Minibinder mutations against bacterial orotate phosphoribosyltransferase

The target was a bacterial orotate phosphoribosyltransferase, an enzyme of pyrimidine biosynthesis. Its site brought together aromatic side chains, polar loops and several charged residues.

Target sequence: MVLSKDTAKKTAELLLQINAIKLNPENPFSWASGWKSPIYCDNRIILSYPPIRNFVREEIAKQVEKLYGKPDVIAGVATGAIGIGMLVADYLGLPFIYVRPEAKSHGRQNQIEGALEANQTVVVIEDLISTGKSSLNAVNALQDAGAKIKGMVAIFTYGFDVANENFKQHNLELHTLSDYEHLIEQASETNYIKEEQFKTLLEWKKNPSKWQQ

Starting binder, 92 residues: GYEGMSLEERIAALGERTAGMSEAESRAFLEEVLREAIEAGDEELIRATLRTMIYNEAAWRRAAGEKVTEEVLFEIHMEAERPYRDVVRELQ

Folding the sequences together gives this model.
């Protein structure tokens, strides 16, 4: 759930500006599998743009404080949210850990890196939510270690119905700085996309795996 | 090898080869095939391997009782692209 429309639009504007999100329905991204998509997201790119990562860090930190106060620990979901999660923890003056969504079958036994004690309160940071499954697996690992999870704050979500269902079933609130709806609205308002392209982007969200097959 | 096969024939061969493997074994095998295909610049094998990975991941989710909707399929496609990009980056 987006807390602030102004933050959602500004975040979307910045992510499009630096190509952390590419949105081009007329020249869609062609994946190596041969699949096509009008959108590609790599929010890790913000780490190379100090003014933008500072904005993202501050907005996440403000929402953490507003929603949850001061948790004992900030946890970043590996690998995409290690960098931004550490910046948020540093801004708040809090301990940081990171958590892998899956234990590797080839000898890794511990998904958590850093110090975590049972009953510590934790806010989880993510960079991108699609179905939420990997993020919630990371939450399960933290809970198995005895953490009390307050909630999750992410940079961006596609806003998929399956993600809403997964977080609801897990009894965990998700807040994001921006989402797909605000992204395409901002892109249209700034002429990043043409007005006629807005409809196909709405169609994409309804059937993202079949779009322009 | 796979030379002379159509895309569909390569996918079927990889699917048959991974049939009966555990999920972990199948992932490890296809990741190795993918790495070798990328090193050789074999775009058709890259595509076939990635599509086989996608089909296997979807099948495993269905077998576990998960409803594989369009949104879930999008995530599976997106996740399959990551190993490809990681190997390409390593080889540069």
């Amino acid at each position: 759930m987006v807390l602030s429309k102004d933050t959602a639009k500004k975040t979307a504007e910045l992510l499009l500006q630096i190509n952390a999100i590419k949105l081009n329905p007329e020249n869609p991204f062609s994946w190596a599998s041969g699949w096509k998509s009008p959108i590609y997201c790599d929010n890790r790119i913000i780490l190379s743009y100090p003014p933008i990562r500072n904005f993202v860090r501050e907005e996440i930190a403000k929402q953490v404080e507003k929603l949850y106060g001061k948790p004992d620990v900030i946890a970043g979901v590996a690998t995409g949210a290690i960098g931004i999660g550490m910046l948020v923890a540093d801004y708040l003056g809090l301990p940081f850990i990171y958590v892998r969504p899956e234990a590797k079958s080839h000898g890794r036994q511990n998904q958590i890196e850093g110090a975590l004690e049972a009953n510590q309160t934790v806010v989880v940071i993510e960079d991108l939510i699609s179905t939420g499954k990997s993020s919630l697996n990371a939450v399960n690992a933290l809970q198995d270690a005895g953490a009390k999870i307050k909630g999750m704050v992410a940079i961006f979500t596609y806003g998929f119905d399956v993600a809403n269902e997964n977080f609801k079933q897990h009894n965990l609130e998700l807040h994001t700085l921006s989402d797909y709806e605000h992204l395409i609205e901002q892109a249209s308002e700034t002429n990043y996309i043409k007005e006629e392209q807005f409809k196909t982007l709405l169609e994409w969200k309804k059937n993202p795996s079949k779009w322009q097959q | 090898g796979y030379e002379g096969m159509s895309l569909e024939e390569r996918i079927a061969a990889l699917g048959e080869r991974t049939a009966g493997m555990s999920e972990a074994e199948s992932r490890a095998f296809l990741e190795e095939v993918l790495r070798e295909a990328i090193e050789a610049g074999d775009e058709e094998l890259i595509r076939a391997t990635l599509r086989t990975m996608i089909y296997n991941e979807a099948a495993w989710r269905r077998a576990a009782g998960e409803k594989v909707t369009e949104e879930v399929l999008f995530e599976i496609h997106m996740e399959a692209e990551r190993p490809y990009r990681d190997v390409v980056r390593e080889l540069q």

The binder faced the site mainly with helix 4, helped by helix 3. Its mutations came either alone or grouped, and each candidate was built on the working design, the best so far, and compared with it. All structures and outcomes here were computed predictions, and real binding may differ.

The first candidate was M78Q, at a helix 4 methionine that lay against target W31 and Y158. It was predicted to bind about as tightly as the working design, which was retained. The glutamine still touched W31 and formed a hydrogen bond to Y158, perhaps making up for the lost nonpolar contact.

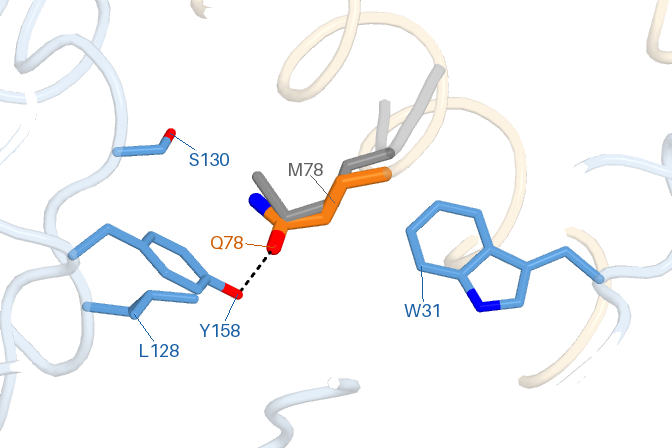
M78Q beside target W31, L128, S130 and Y158, with the old side chain gray, the new one orange and target residues blue. These views use one predicted model apiece and draw its polar contacts as dashes; the description keeps to bonds found in a majority of the models.

H77A shortened a helix 4 histidine that rested on target W31 and W35. Predicted binding was lower, and the mutation was set aside. Alanine reached both tryptophans, but a methyl group probably covered less of their surface than the histidine ring had.

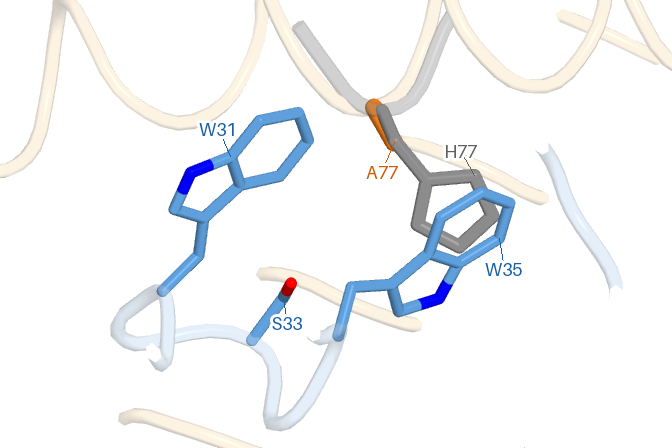
H77A with target W31, S33 and W35.

I54F+E81Y+Y84M changed three binder residues near one stretch of the target. I54 grazed target S33, E81 touched W31 and hydrogen-bonded to the A32 backbone, and Y84 lay on A32. What followed was a large predicted impairment, and the candidate was dropped. It could not be placed reliably on the target. Crowding by the new rings or loss of the backbone bond could have been responsible, but the mutations were not separated.

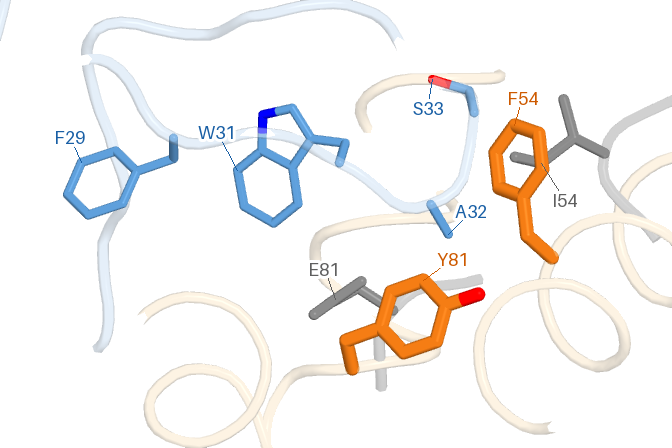
E81Y and I54F with target F29, W31, A32 and S33.

E71Q+H77A+Y84F altered helix 4, where H77 met the target tryptophans and Y84 met A32. Binder E71 lay along target F160, D161 and V162, hydrogen-bonding to the backbone of the latter two despite sharing D161's charge. The candidate showed a loss in predicted affinity and was not kept. Q71 preserved those bonds and added one to target K205, while A77 and F84 kept the same partners. H77A might have accounted for the loss, so glutamine's own effect stayed uncertain.

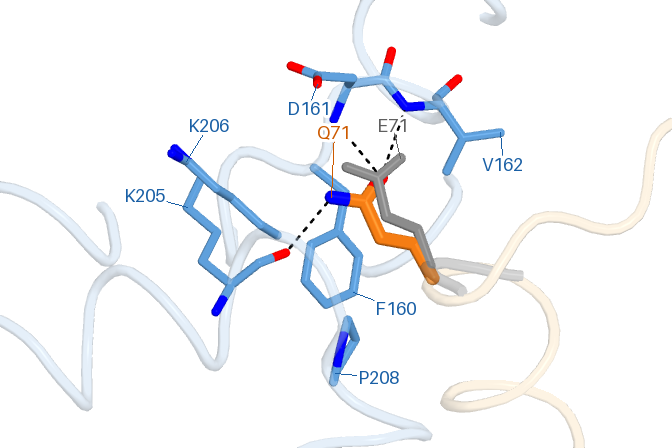
E71Q with target F160, D161, V162, K205 and P208.

R27K+E70S+H77A paired the same alanine mutation with two others. Binder R27, in helix 2, had no lasting target contact, while E70, in helix 4, touched target N207, hydrogen-bonded to S209 and formed a salt bridge with K210. Predicted affinity improved, and this became the working design. S70 gave up the salt bridge but hydrogen-bonded to N207 and S209, including the S209 backbone. K27 made no steady contact, and A77 stayed on the tryptophans. Since H77A had been unfavorable alone, a close fit of serine against this target loop was the likeliest explanation, though this candidate did not isolate it.

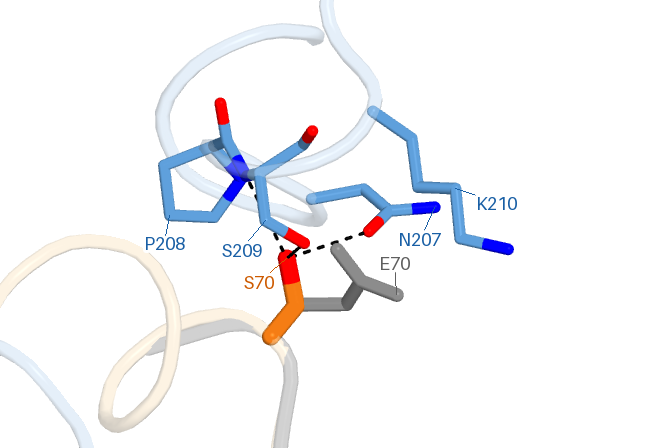
E70S with target N207, P208, S209 and K210.

T69I changed a binder loop residue just before helix 4 that had no regular contact with the target. The result was predicted to be a far looser binder and was discarded. No dependable bound arrangement emerged, and the contacts did not explain why. A threonine in such a place can cap a helix with its hydroxyl, which isoleucine cannot, so the damage may have been within the binder.

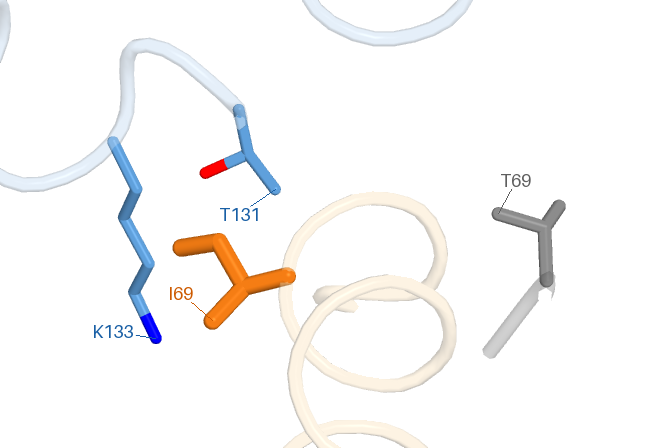
T69I laid onto the earlier design's pose, with target T131 and K133.

In R47K+L50V+E71Y, the helix 3 residues R47 and L50 had touched the target's A32 to G34 stretch, and E71 had held the D161 and V162 backbone. Modelled binding was lower, so the working design stood. K47 and V50 kept their partners, whereas Y71 lay against target F160, V162 and P208 without the backbone hydrogen bonds. Their loss was a plausible cause, although the other mutations may have contributed.

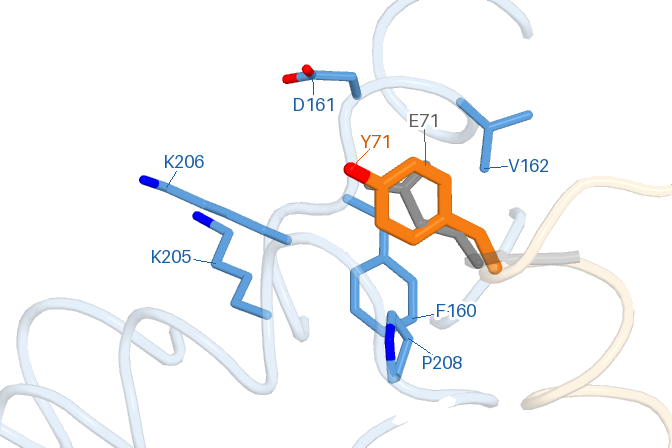
E71Y with target F160, D161, V162, K205 and P208.

R47E+P83L+R85Q replaced the arginine lying on target S33 and G34, a helix 4 proline with no steady contact, and a nearby arginine that skimmed target Y40. The prediction was an enhancement of binding, and all three were carried forward. E47 touched only S33, L83 and Q85 had no lasting partners, and binder F74 gained contact with target W35. Removing a proline may have steadied the helix, and shedding positive charge may have suited a site bearing lysines and arginine. No single mutation could be credited.

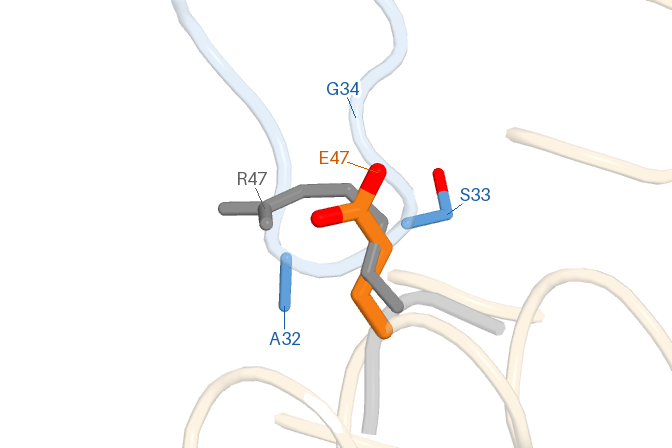
R47E with target A32, S33 and G34.

A24Q+E47F+F74M involved binder A24, in helix 2 without a target partner, and E47, on target S33. F74, in helix 4, sat among target W31, W35, Y158, F160, W204 and P208. The candidate lost predicted affinity and was passed over. Q24 reached the target K104 backbone and F47 added G34, but M74 no longer met Y158, F160 or W204. Poorer filling of this aromatic pocket probably outweighed the additions.

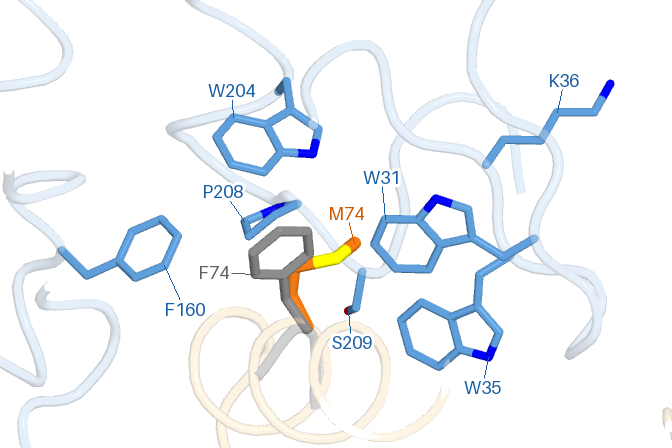
F74M with target W31, W35, F160, W204 and P208.

L50F+E66N+L73M changed a helix 3 leucine on target A32 and S33, a loop glutamate against target K133, and a helix 4 leucine on target S209. Predicted affinity was reduced, and none was adopted. F50 kept its partners, N66 lost K133, and M73 touched W35 instead of S209. Removing an acid from beside the lysine may have cost something, but the contributions could not be told apart.

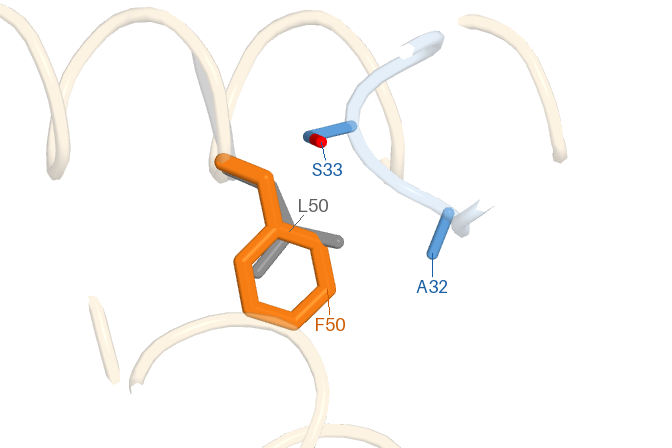
L50F with target A32 and S33.

R51L+E71Y+E81W replaced binder R51, which touched target S33 from helix 3, along with E71, on target F160, V162 and P208, and E81, on W31 and the A32 backbone. This was predicted to be a much looser binder and was rejected. Its position on the target was too uncertain to assign contacts. As with the earlier tyrosine, a large ring at 81 may have been a poor substitute for a backbone-bonding glutamate, though neither was tested alone.

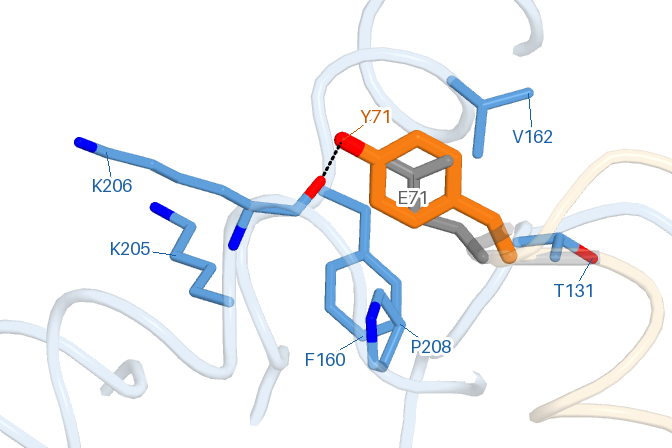
E71Y with target T131, F160, V162, K205 and P208.

E47I put a branched nonpolar side chain where the binder's glutamate touched target S33. Predicted binding was about steady, and E47 stayed. Isoleucine only brushed A32 and S33, suggesting that this position contributed little directly and did not require an acid.

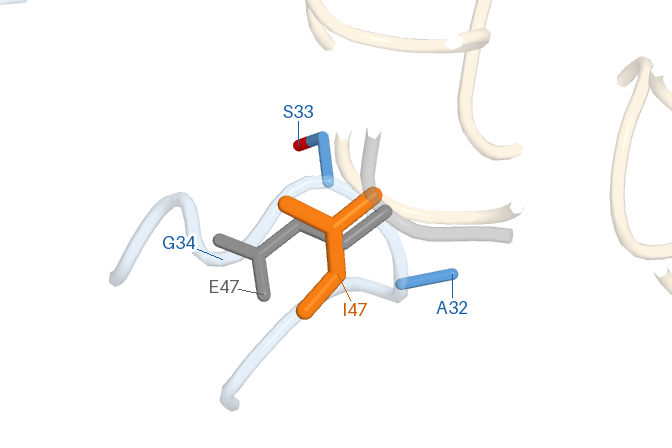
E47I with target A32, S33 and G34.

E66M+S70M+E75W removed three polar binder side chains. E66 touched target K133, S70 bonded to N207 and S209, and E75, in helix 4, hydrogen-bonded to S130 and T131, including the T131 backbone. A severe impairment was predicted, and the working design remained. The binder shifted, with M66 making no steady contact, M70 resting on S209 and W75 on T131 and V162. The bulky replacements made none of the former hydrogen bonds, which had probably helped locate helix 4.

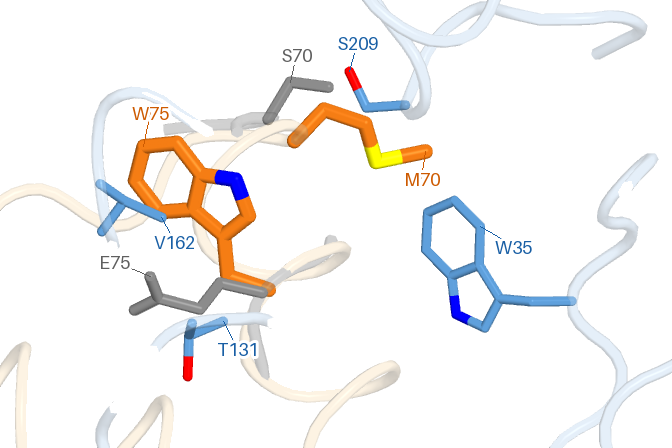
E75W and S70M, with the old binder laid onto the new pose, beside target W35, T131, V162 and S209.

Y55D changed a helix 3 tyrosine with no persistent target contact. It brought a gain in predicted affinity and entered the working design. The aspartate had no target partner either, but binder D86 now formed a salt bridge with target R44. The benefit seemed indirect, perhaps through helix positioning or overall charge, and the contacts at position 55 did not explain it.

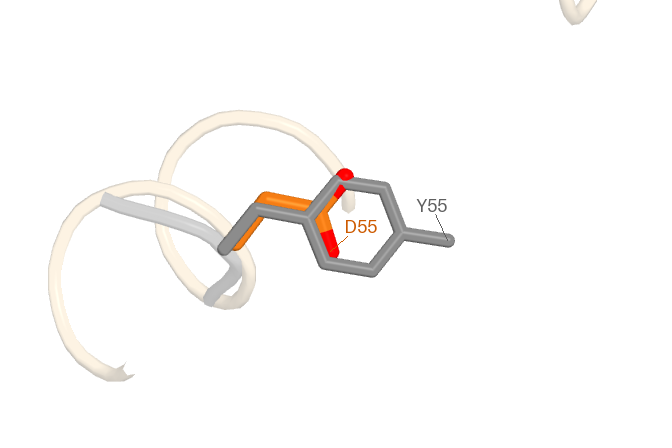
Y55D, with no target residue near enough to be drawn.

S70E restored the original glutamate in place of the serine bonded to target N207 and S209. Predicted affinity was reduced, so serine was kept. E70 regained the salt bridge with target K210, but the hydrogen bonds to N207 and the S209 backbone disappeared, as did the bridge from binder D86 to target R44. This single mutation supported the inference that a short hydroxyl side chain fitted the loop better than a long charged one.

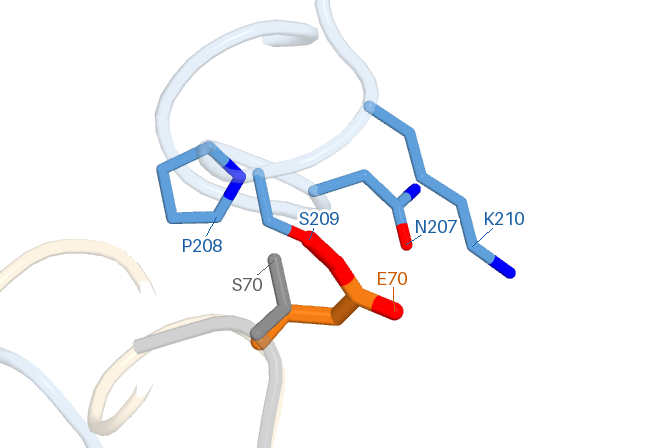
S70E with target N207, P208, S209 and K210.

F74G removed the binder ring seated in the target's aromatic pocket. The candidate was predicted to bind more loosely and was not taken up. Glycine made only glancing contact with target P208, although binder M78 picked up target F160. An emptied pocket was the likely cause, consistent with the methionine candidate, and glycine may also have weakened the helix.

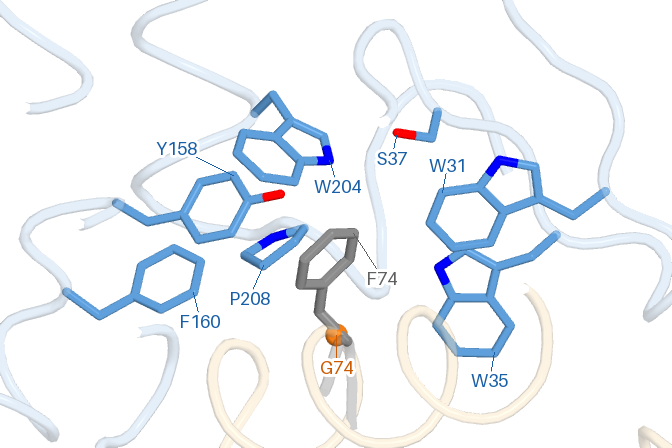
F74G with target W31, W35, Y158, F160, W204 and P208.

E71K+E75D+R82E changed the binder glutamates bonded to target D161 and V162 and to S130 and T131, plus a helix 4 arginine near the similarly charged target R44. Predicted binding was lower, and the candidate was left behind. The binder moved on the target, leaving K71 scarcely touching D161 and S209, and D75 against V162. E82 took over hydrogen bonding to S130 and T131, which suggested that this loop attracted a carboxylate and that aspartate at 75 was too short to supply it.

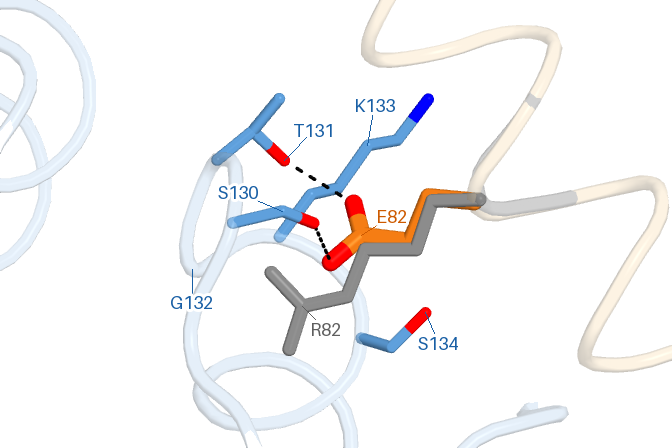
R82E, with the old binder laid onto the new pose, beside target S130, T131, G132, K133 and S134.

The best design overall carried R27K+R47E+Y55D+E70S+H77A+P83L+R85Q. It was predicted to bind far better than the starting binder, with a confidently modelled interface.

Final binder: GYEGMSLEERIAALGERTAGMSEAESKAFLEEVLREAIEAGDEELIEATLRTMIDNEAAWRRAAGEKVTSEVLFEIAMEAERLYQDVVRELQ

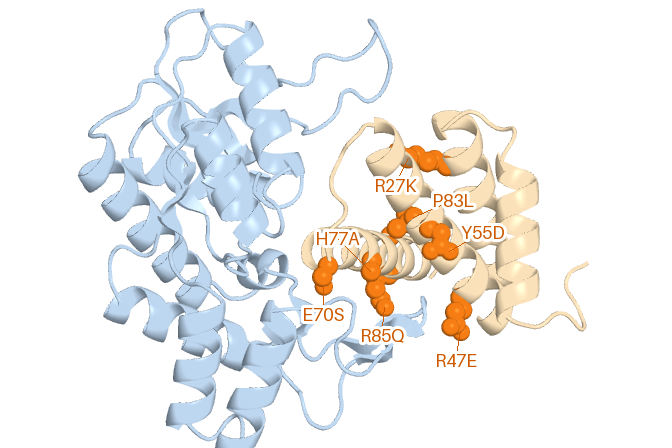
The whole final complex, with the target pale blue, the binder pale orange and side chains that differ from the start as orange spheres.

The predictions favored a binder whose helix 4 filled the target's aromatic pocket with F74 and placed a small hydroxyl side chain, S70, against target N207 and S209. Single mutations supported both choices. They also appeared to favor glutamate at binder 71, 75 and 81, bonding to the target's D161 and V162 backbone, S130 and T131, and A32 backbone respectively, although that evidence came only from combined mutations. Binder 78 accepted methionine or glutamine, and 47 glutamate or isoleucine. A77 survived in the best design, but alone it had fared worse than histidine.

Away from direct contact, the predictions favored aspartate over tyrosine at binder 55 and strongly favored threonine over isoleucine at 69. They argued against shrinking F74, lengthening S70 even to gain a salt bridge, or trading the hydrogen-bonding glutamates for bulky aromatic rings.